# Side chains at the interface of a minibinder with a ferredoxin oxidoreductase subunit

The starting design was a minibinder of 69 residues, modelled with its first helix and first strand lying against the gamma subunit of a bacterial 2-oxoacid:ferredoxin oxidoreductase.

Target sequence: MYQGVIMSGFGGQGIISAGILLAYAGMTDGKYVTFFPAYGAEMRGGTANCSVVISSEEIASPVVAYPDTLVVMNEPSLARFEASVRKGGLFLINSSLVAGKPKREDVKVQYIQANEIAEKMGTTKIANMVMIGAYSKLTGALSFEGLKKSLQKVFPRASQEIIDLDSEALKKGMEAV

Starting binder sequence: GEELQKRLFELALEFYAATKKEYEFEGPGGKKVILTIQGDRYEFDLSDESVPDEEIIEEFEKALNLHLN

This is the structural model for those sequences.
Amino acid sequence: MYQGVIMSGFGGQGIISAGILLAYAGMTDGKYVTFFPAYGAEMRGGTANCSVVISSEEIASPVVAYPDTLVVMNEPSLARFEASVRKGGLFLINSSLVAGKPKREDVKVQYIQANEIAEKMGTTKIANMVMIGAYSKLTGALSFEGLKKSLQKVFPRASQEIIDLDSEALKKGMEAV
Amino acid sequence: GEELQKRLFELALEFYAATKKEYEFEGPGGKKVILTIQGDRYEFDLSDESVPDEEIIEEFEKALNLHLN
Repeated sequence: MYQGVIMSGFGGQGIISAGILLAYAGMTDGKYVTFFPAYGAEMRGGTANCSVVISSEEIASPVVAYPDTLVVMNEPSLARFEASVRKGGLFLINSSLVAGKPKREDVKVQYIQANEIAEKMGTTKIANMVMIGAYSKLTGALSFEGLKKSLQKVFPRASQEIIDLDSEALKKGMEAV
Repeated sequence: GEELQKRLFELALEFYAATKKEYEFEGPGGKKVILTIQGDRYEFDLSDESVPDEEIIEEFEKALNLHLN
């Protein structure tokens, strides 16, 4: 199995934290990983993205030039990365915040109202975990148990209540697809 | 092993939190870690059991420290 993923959105949407969780869970599941966080001047307007490879086999290049999956949390990210997604790849789009759709006809598209799901759970701050849950279900790159086990490591100061909320958000994302 | 790879990953995250300098972290088999910062590439062999984990950690920290300023 080989999954290159880019997750991209605005700063404050937990993009980097989500990428850390993906990489950590990949290592927890005994997979080969790469991890490349990006933030700042290159991503005008306070955007952030994270490139992760999760693989059952050794990884020849850390650069996610042609991701298998693009996780889109805002309109600018769709415009920026849509052309790079491989033929037959997956667009996982937070339709709560993204009205646009890919111009590509050679891809799969899954829309998730992640902010609505998160709000019903009490806060939109966990919309990134909803998206990661959906990603896990659609790709099989990570196990729910690996993601769950990694939450405390990624959020070491979080209370058990917060960890349980994140875990439930992952599960709700899996159920939405 | 896996635990050492995770420890090195955490050190790179601390560096990123402090500096916001972009880096690439590669753990292509748990036997090696490759760290790239500002075009400088550092490789760390995790498979040599004769080398204590603490020595690998120290070398990794030295690589990060070259980029703190």

The binder's helix set Q5, K6, F9, E10 and L13 against a target helix bearing I20, A23, Y24, M27 and T28. Its strand ran alongside a target strand, with backbone hydrogen bonds from binder F25 and G27 to target F35 and V33, respectively.

All structures and outcomes reported here were predicted by a structural model and, though plausible, were not verified by experiment. Each mutant was compared with the parent sequence, meaning the best design at that point.

## The first helix, the strand and an outlying loop

The first mutant, F9T, replaced a helix residue that rested on target I20, A23, Y24, M27 and F35. It was inferior by the score, and the model could not place it with confidence. Threonine was probably too small and polar to fill the hydrophobic space between the target's helix and strand.

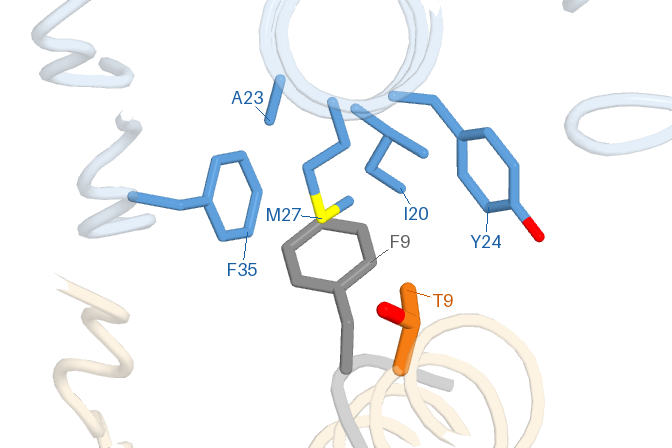
F9T laid onto the parent's pose, with the old side chain in gray, the new one in orange and target I20, A23, Y24, M27 and F35 in blue. Throughout, dashed lines are the polar contacts of just the one model drawn; the description keeps to bonds found in a majority of the models.

Q38N shortened a binder loop residue that had no lasting contact with the target. The score was essentially unchanged. Asparagine likewise found no steady partner, which may explain the indifference, although binder E10 now also packed against target Y24.

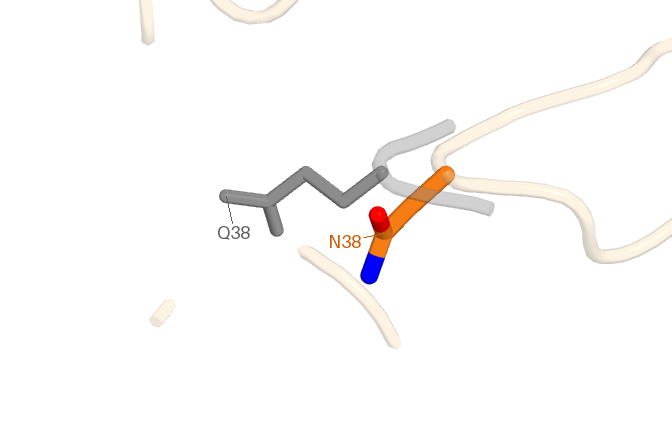
Q38N, with no target residue near enough to be drawn.

On the binder's strand, Y23N removed a ring that lay against target F35 and P37. This mutant proved inferior by the score. No reliable pose emerged, and a small amide was presumably a poor partner for two nonpolar side chains.

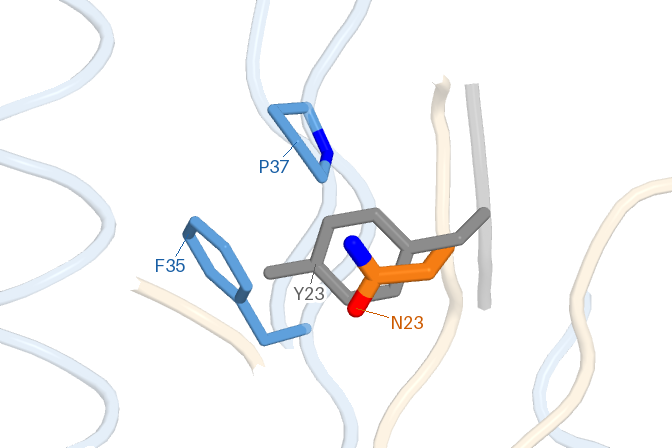
Y23N beside target F35 and P37.

E10W exchanged a helix glutamate, hydrogen bonded to target Y24, for tryptophan. By the score it was level with the parent sequence. Its placement was uncertain, so it remained unclear whether the hydrogen bond was dispensable or the ring made up for it.

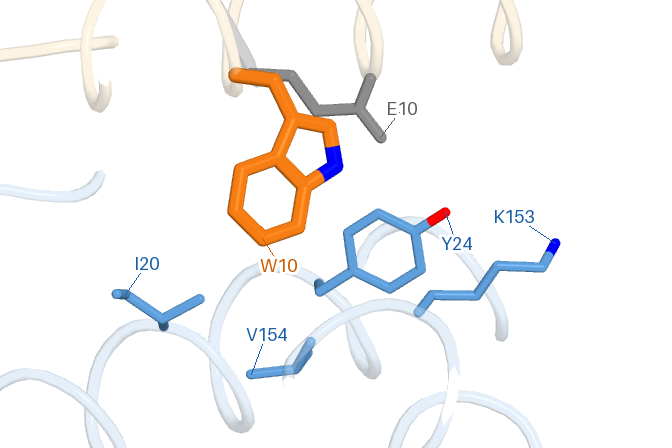
E10W with target I20, Y24, K153 and V154.

Y23S put serine in place of the tyrosine that covered target F35 and P37. The result was inferior by the score, leaving the starting design as the parent sequence. As with asparagine, the binding mode was unresolved, and the likely cost was the loss of nonpolar surface.

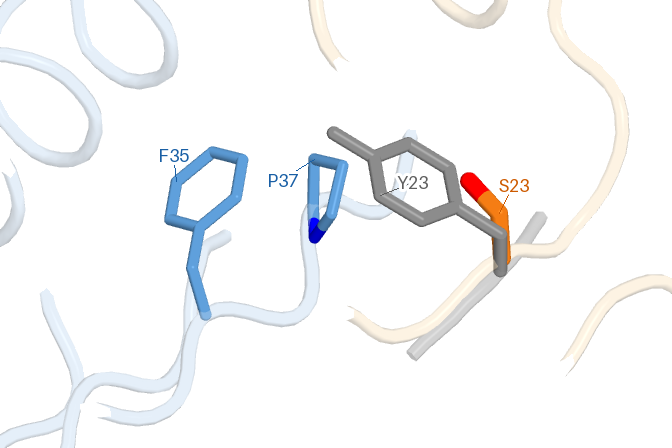
Y23S beside target F35 and P37.

## The end of the strand and the adjoining loop

P28H altered the end of the binder's strand, where proline only grazed target Y32 and E58. The mutant was far superior by the score and became the parent sequence. Histidine packed against target Y32, suggesting a favorable meeting of two aromatic rings. Removing proline may also have relaxed the strand's backbone, and this mutant did not separate the two effects.

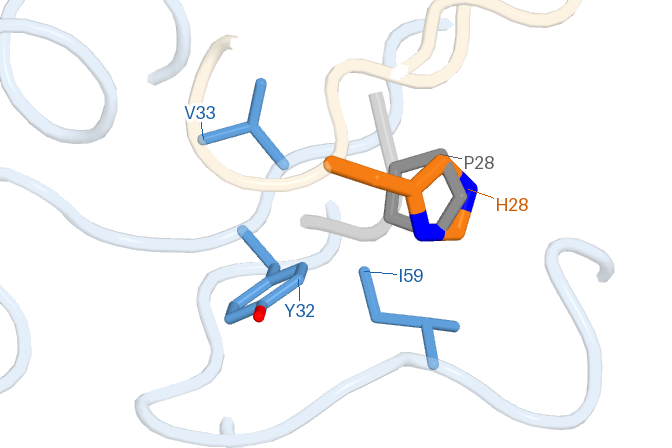
P28H with target Y32, V33 and I59.

In the loop just beyond, G29W replaced a glycine that lightly brushed target Y32. By the score, this was far inferior. Tryptophan lay against target G30 and Y32 and hydrogen bonded to the backbone of G30, so the added contacts did not explain the result. The loop may have needed a backbone conformation that glycine adopts more easily than other residues.

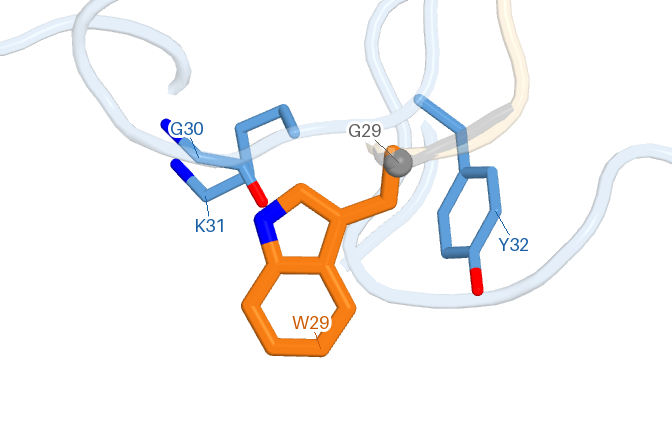
G29W with target G30, K31 and Y32.

## The paired strands

F25I changed a binder residue whose backbone was hydrogen bonded to that of target F35. It was far inferior by the score, and its position on the target could not be established. Isoleucine suits strands and can make the same backbone bonds, so the size or flat shape of phenylalanine probably mattered, perhaps in supporting the binder's own fold.

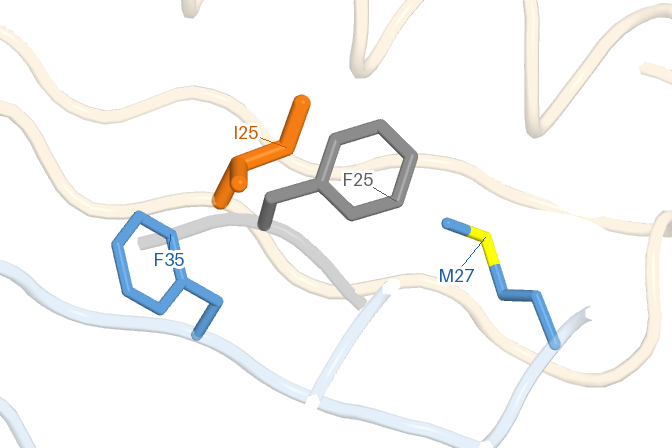
F25I near target M27 and F35.

With Y23K, lysine took the place of the ring resting on target F35 and P37. The mutant scored as far inferior to the parent sequence and had no dependable pose. A charge beside this nonpolar patch was likely unfavorable, in keeping with the two polar substitutions before it.

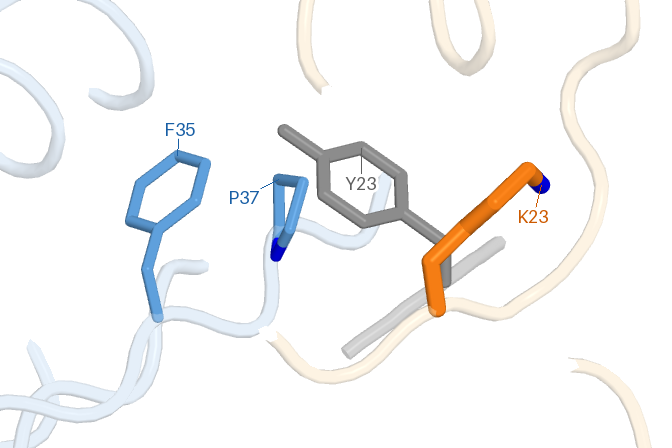
Y23K beside target F35 and P37.

E26D trimmed one methylene from a strand glutamate that leaned on target T34 and P62. The substitution was inferior by the score. Aspartate kept the contact with T34 but lost P62, which pointed to reach as the problem, since the charge was the same.

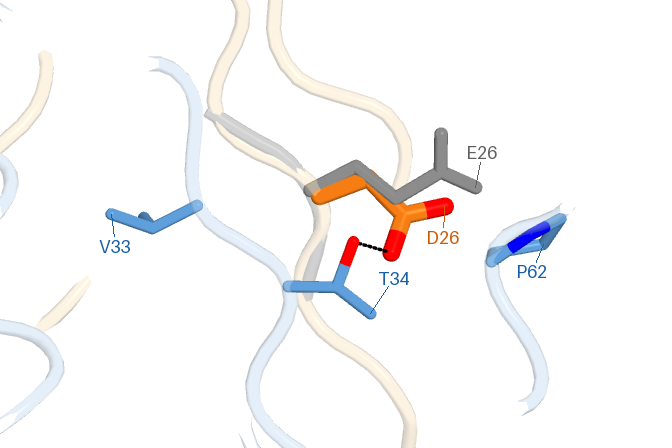
E26D with target V33, T34 and P62.

E26W placed a large ring where the same glutamate met target T34 and P62. It too was inferior by the score. Tryptophan retained both contacts and added target S61, so reach alone was not enough. A long but flexible and polar side chain may have suited this partly polar site best.

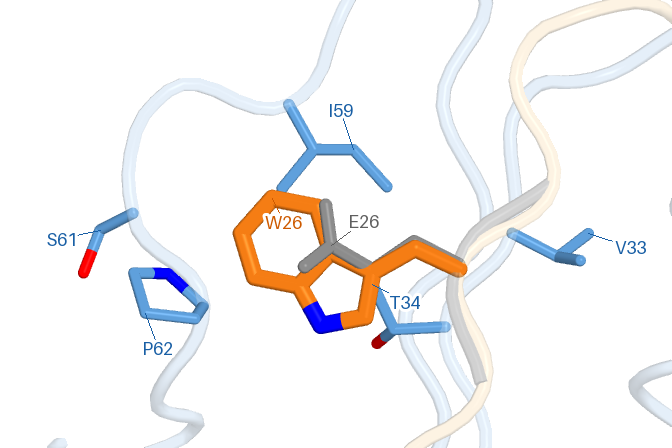
E26W with target V33, T34, I59, S61 and P62.

## The helix face and both sides of the strand

F9Y added a hydroxyl to the binder ring seated among target I20, A23, Y24, M27 and F35. The outcome was far inferior by the score, with no trustworthy model of the complex. The site probably offered the hydroxyl neither room nor a hydrogen bond partner. Together with F9T, this suggested a need for both the right size and a nonpolar character.

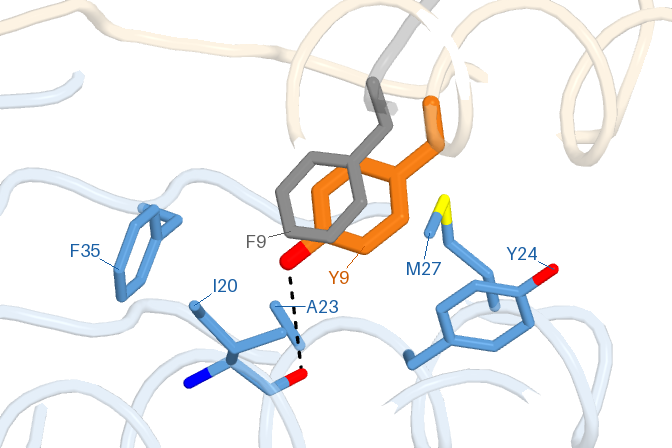
F9Y among target I20, A23, Y24, M27 and F35.

E24I replaced a strand glutamate that, in the parent sequence, lay against target F36 and P62. Superior by the score, it was carried forward alongside P28H. Isoleucine touched the same two residues, so the gain plausibly came from meeting them with an uncharged, hydrophobic side chain whose branching also favors a strand.

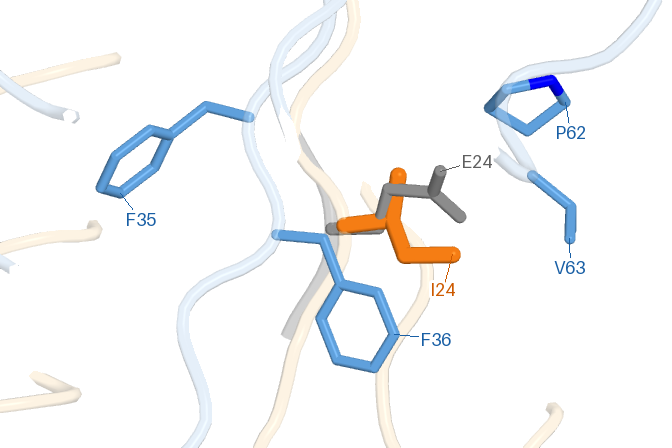
E24I with target F35, F36, P62 and V63.

F25K introduced lysine at the binder position whose backbone paired with target F35. The score marked it as far inferior, and the model settled on no convincing arrangement. Both a charged and an aliphatic replacement had now fared badly, strengthening the inference that the phenyl ring itself was important.

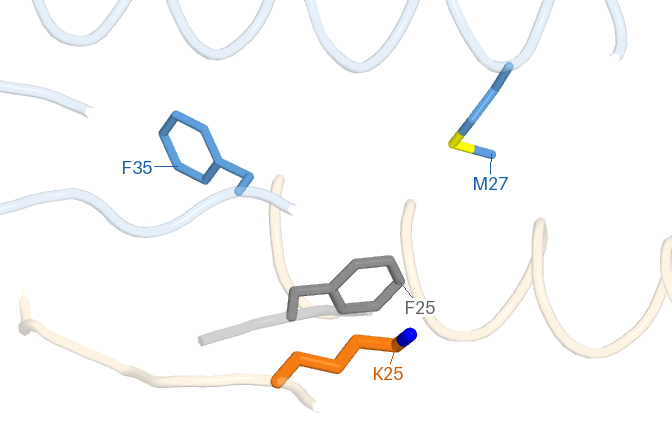
F25K near target M27 and F35.

Y23L substituted leucine for the tyrosine lying on target F35 and P37. This mutant was superior by the score and became the parent sequence. Leucine only skimmed target F35, F36 and P37, and binder E22 lost a contact it had been making with target A38, so the contacts did not account for the gain. Given the results for asparagine, serine and lysine, the position appeared to favor hydrophobic bulk without requiring a ring.

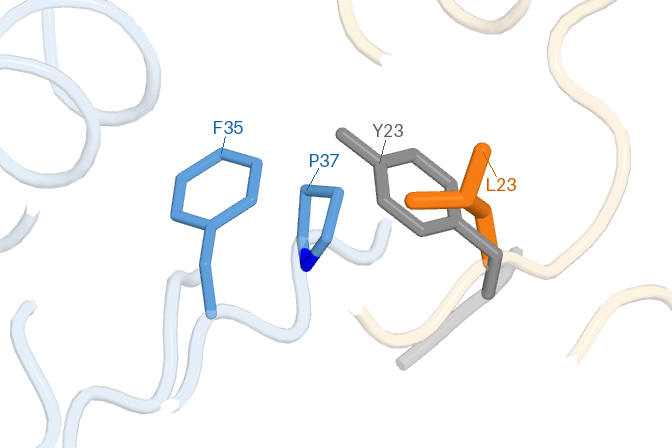
Y23L beside target F35 and P37.

Near the start of the binder's helix, E2M replaced a glutamate in marginal contact with target M27 and G30. The mutant was comparable by the score and was not retained. Methionine packed against both residues, but contact at this edge of the interface seemed to add little.

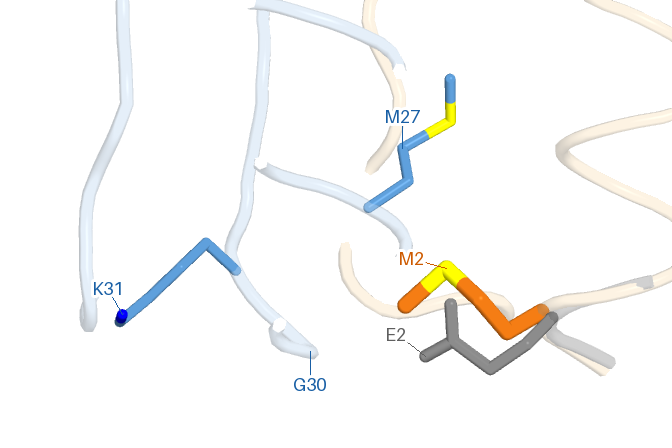
E2M with target M27, G30 and K31.

## The interface as a whole

The best design in the series combined Y23L, E24I and P28H, and was far superior to the starting design by the score.

Final binder sequence: GEELQKRLFELALEFYAATKKELIFEGHGGKKVILTIQGDRYEFDLSDESVPDEEIIEEFEKALNLHLN

Its interface was predicted with confidence and preserved the original helix contacts and strand pairing. Binder I24 rested on target F36 and P62, binder H28 on target Y32 and I59, and binder Y16 and K20 both reached target Y39.

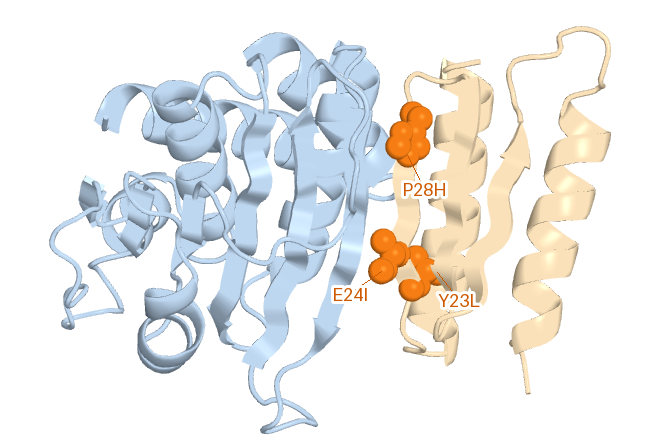
The final complex, with the target in pale blue, the binder in pale orange and the side chains from Y23L, E24I and P28H as orange spheres.

Overall, the predictions favored a binder that covered the target's hydrophobic helix face with a helix of its own and paired a strand with target V33 and F35. On the binder, they favored phenylalanine at 9 and 25, nonpolar side chains such as leucine at 23 and isoleucine at 24, glutamate at 26 to span target T34 and P62, histidine at 28 against target Y32, and glycine at 29. Binder positions 2, 10 and 38 were indifferent by the score to the one substitution tried at each. The predictions argued against threonine or tyrosine at 9, small polar residues or lysine at 23, loss of the ring at 25, shortening at 26, and tryptophan at 26 or 29, even where it added contacts.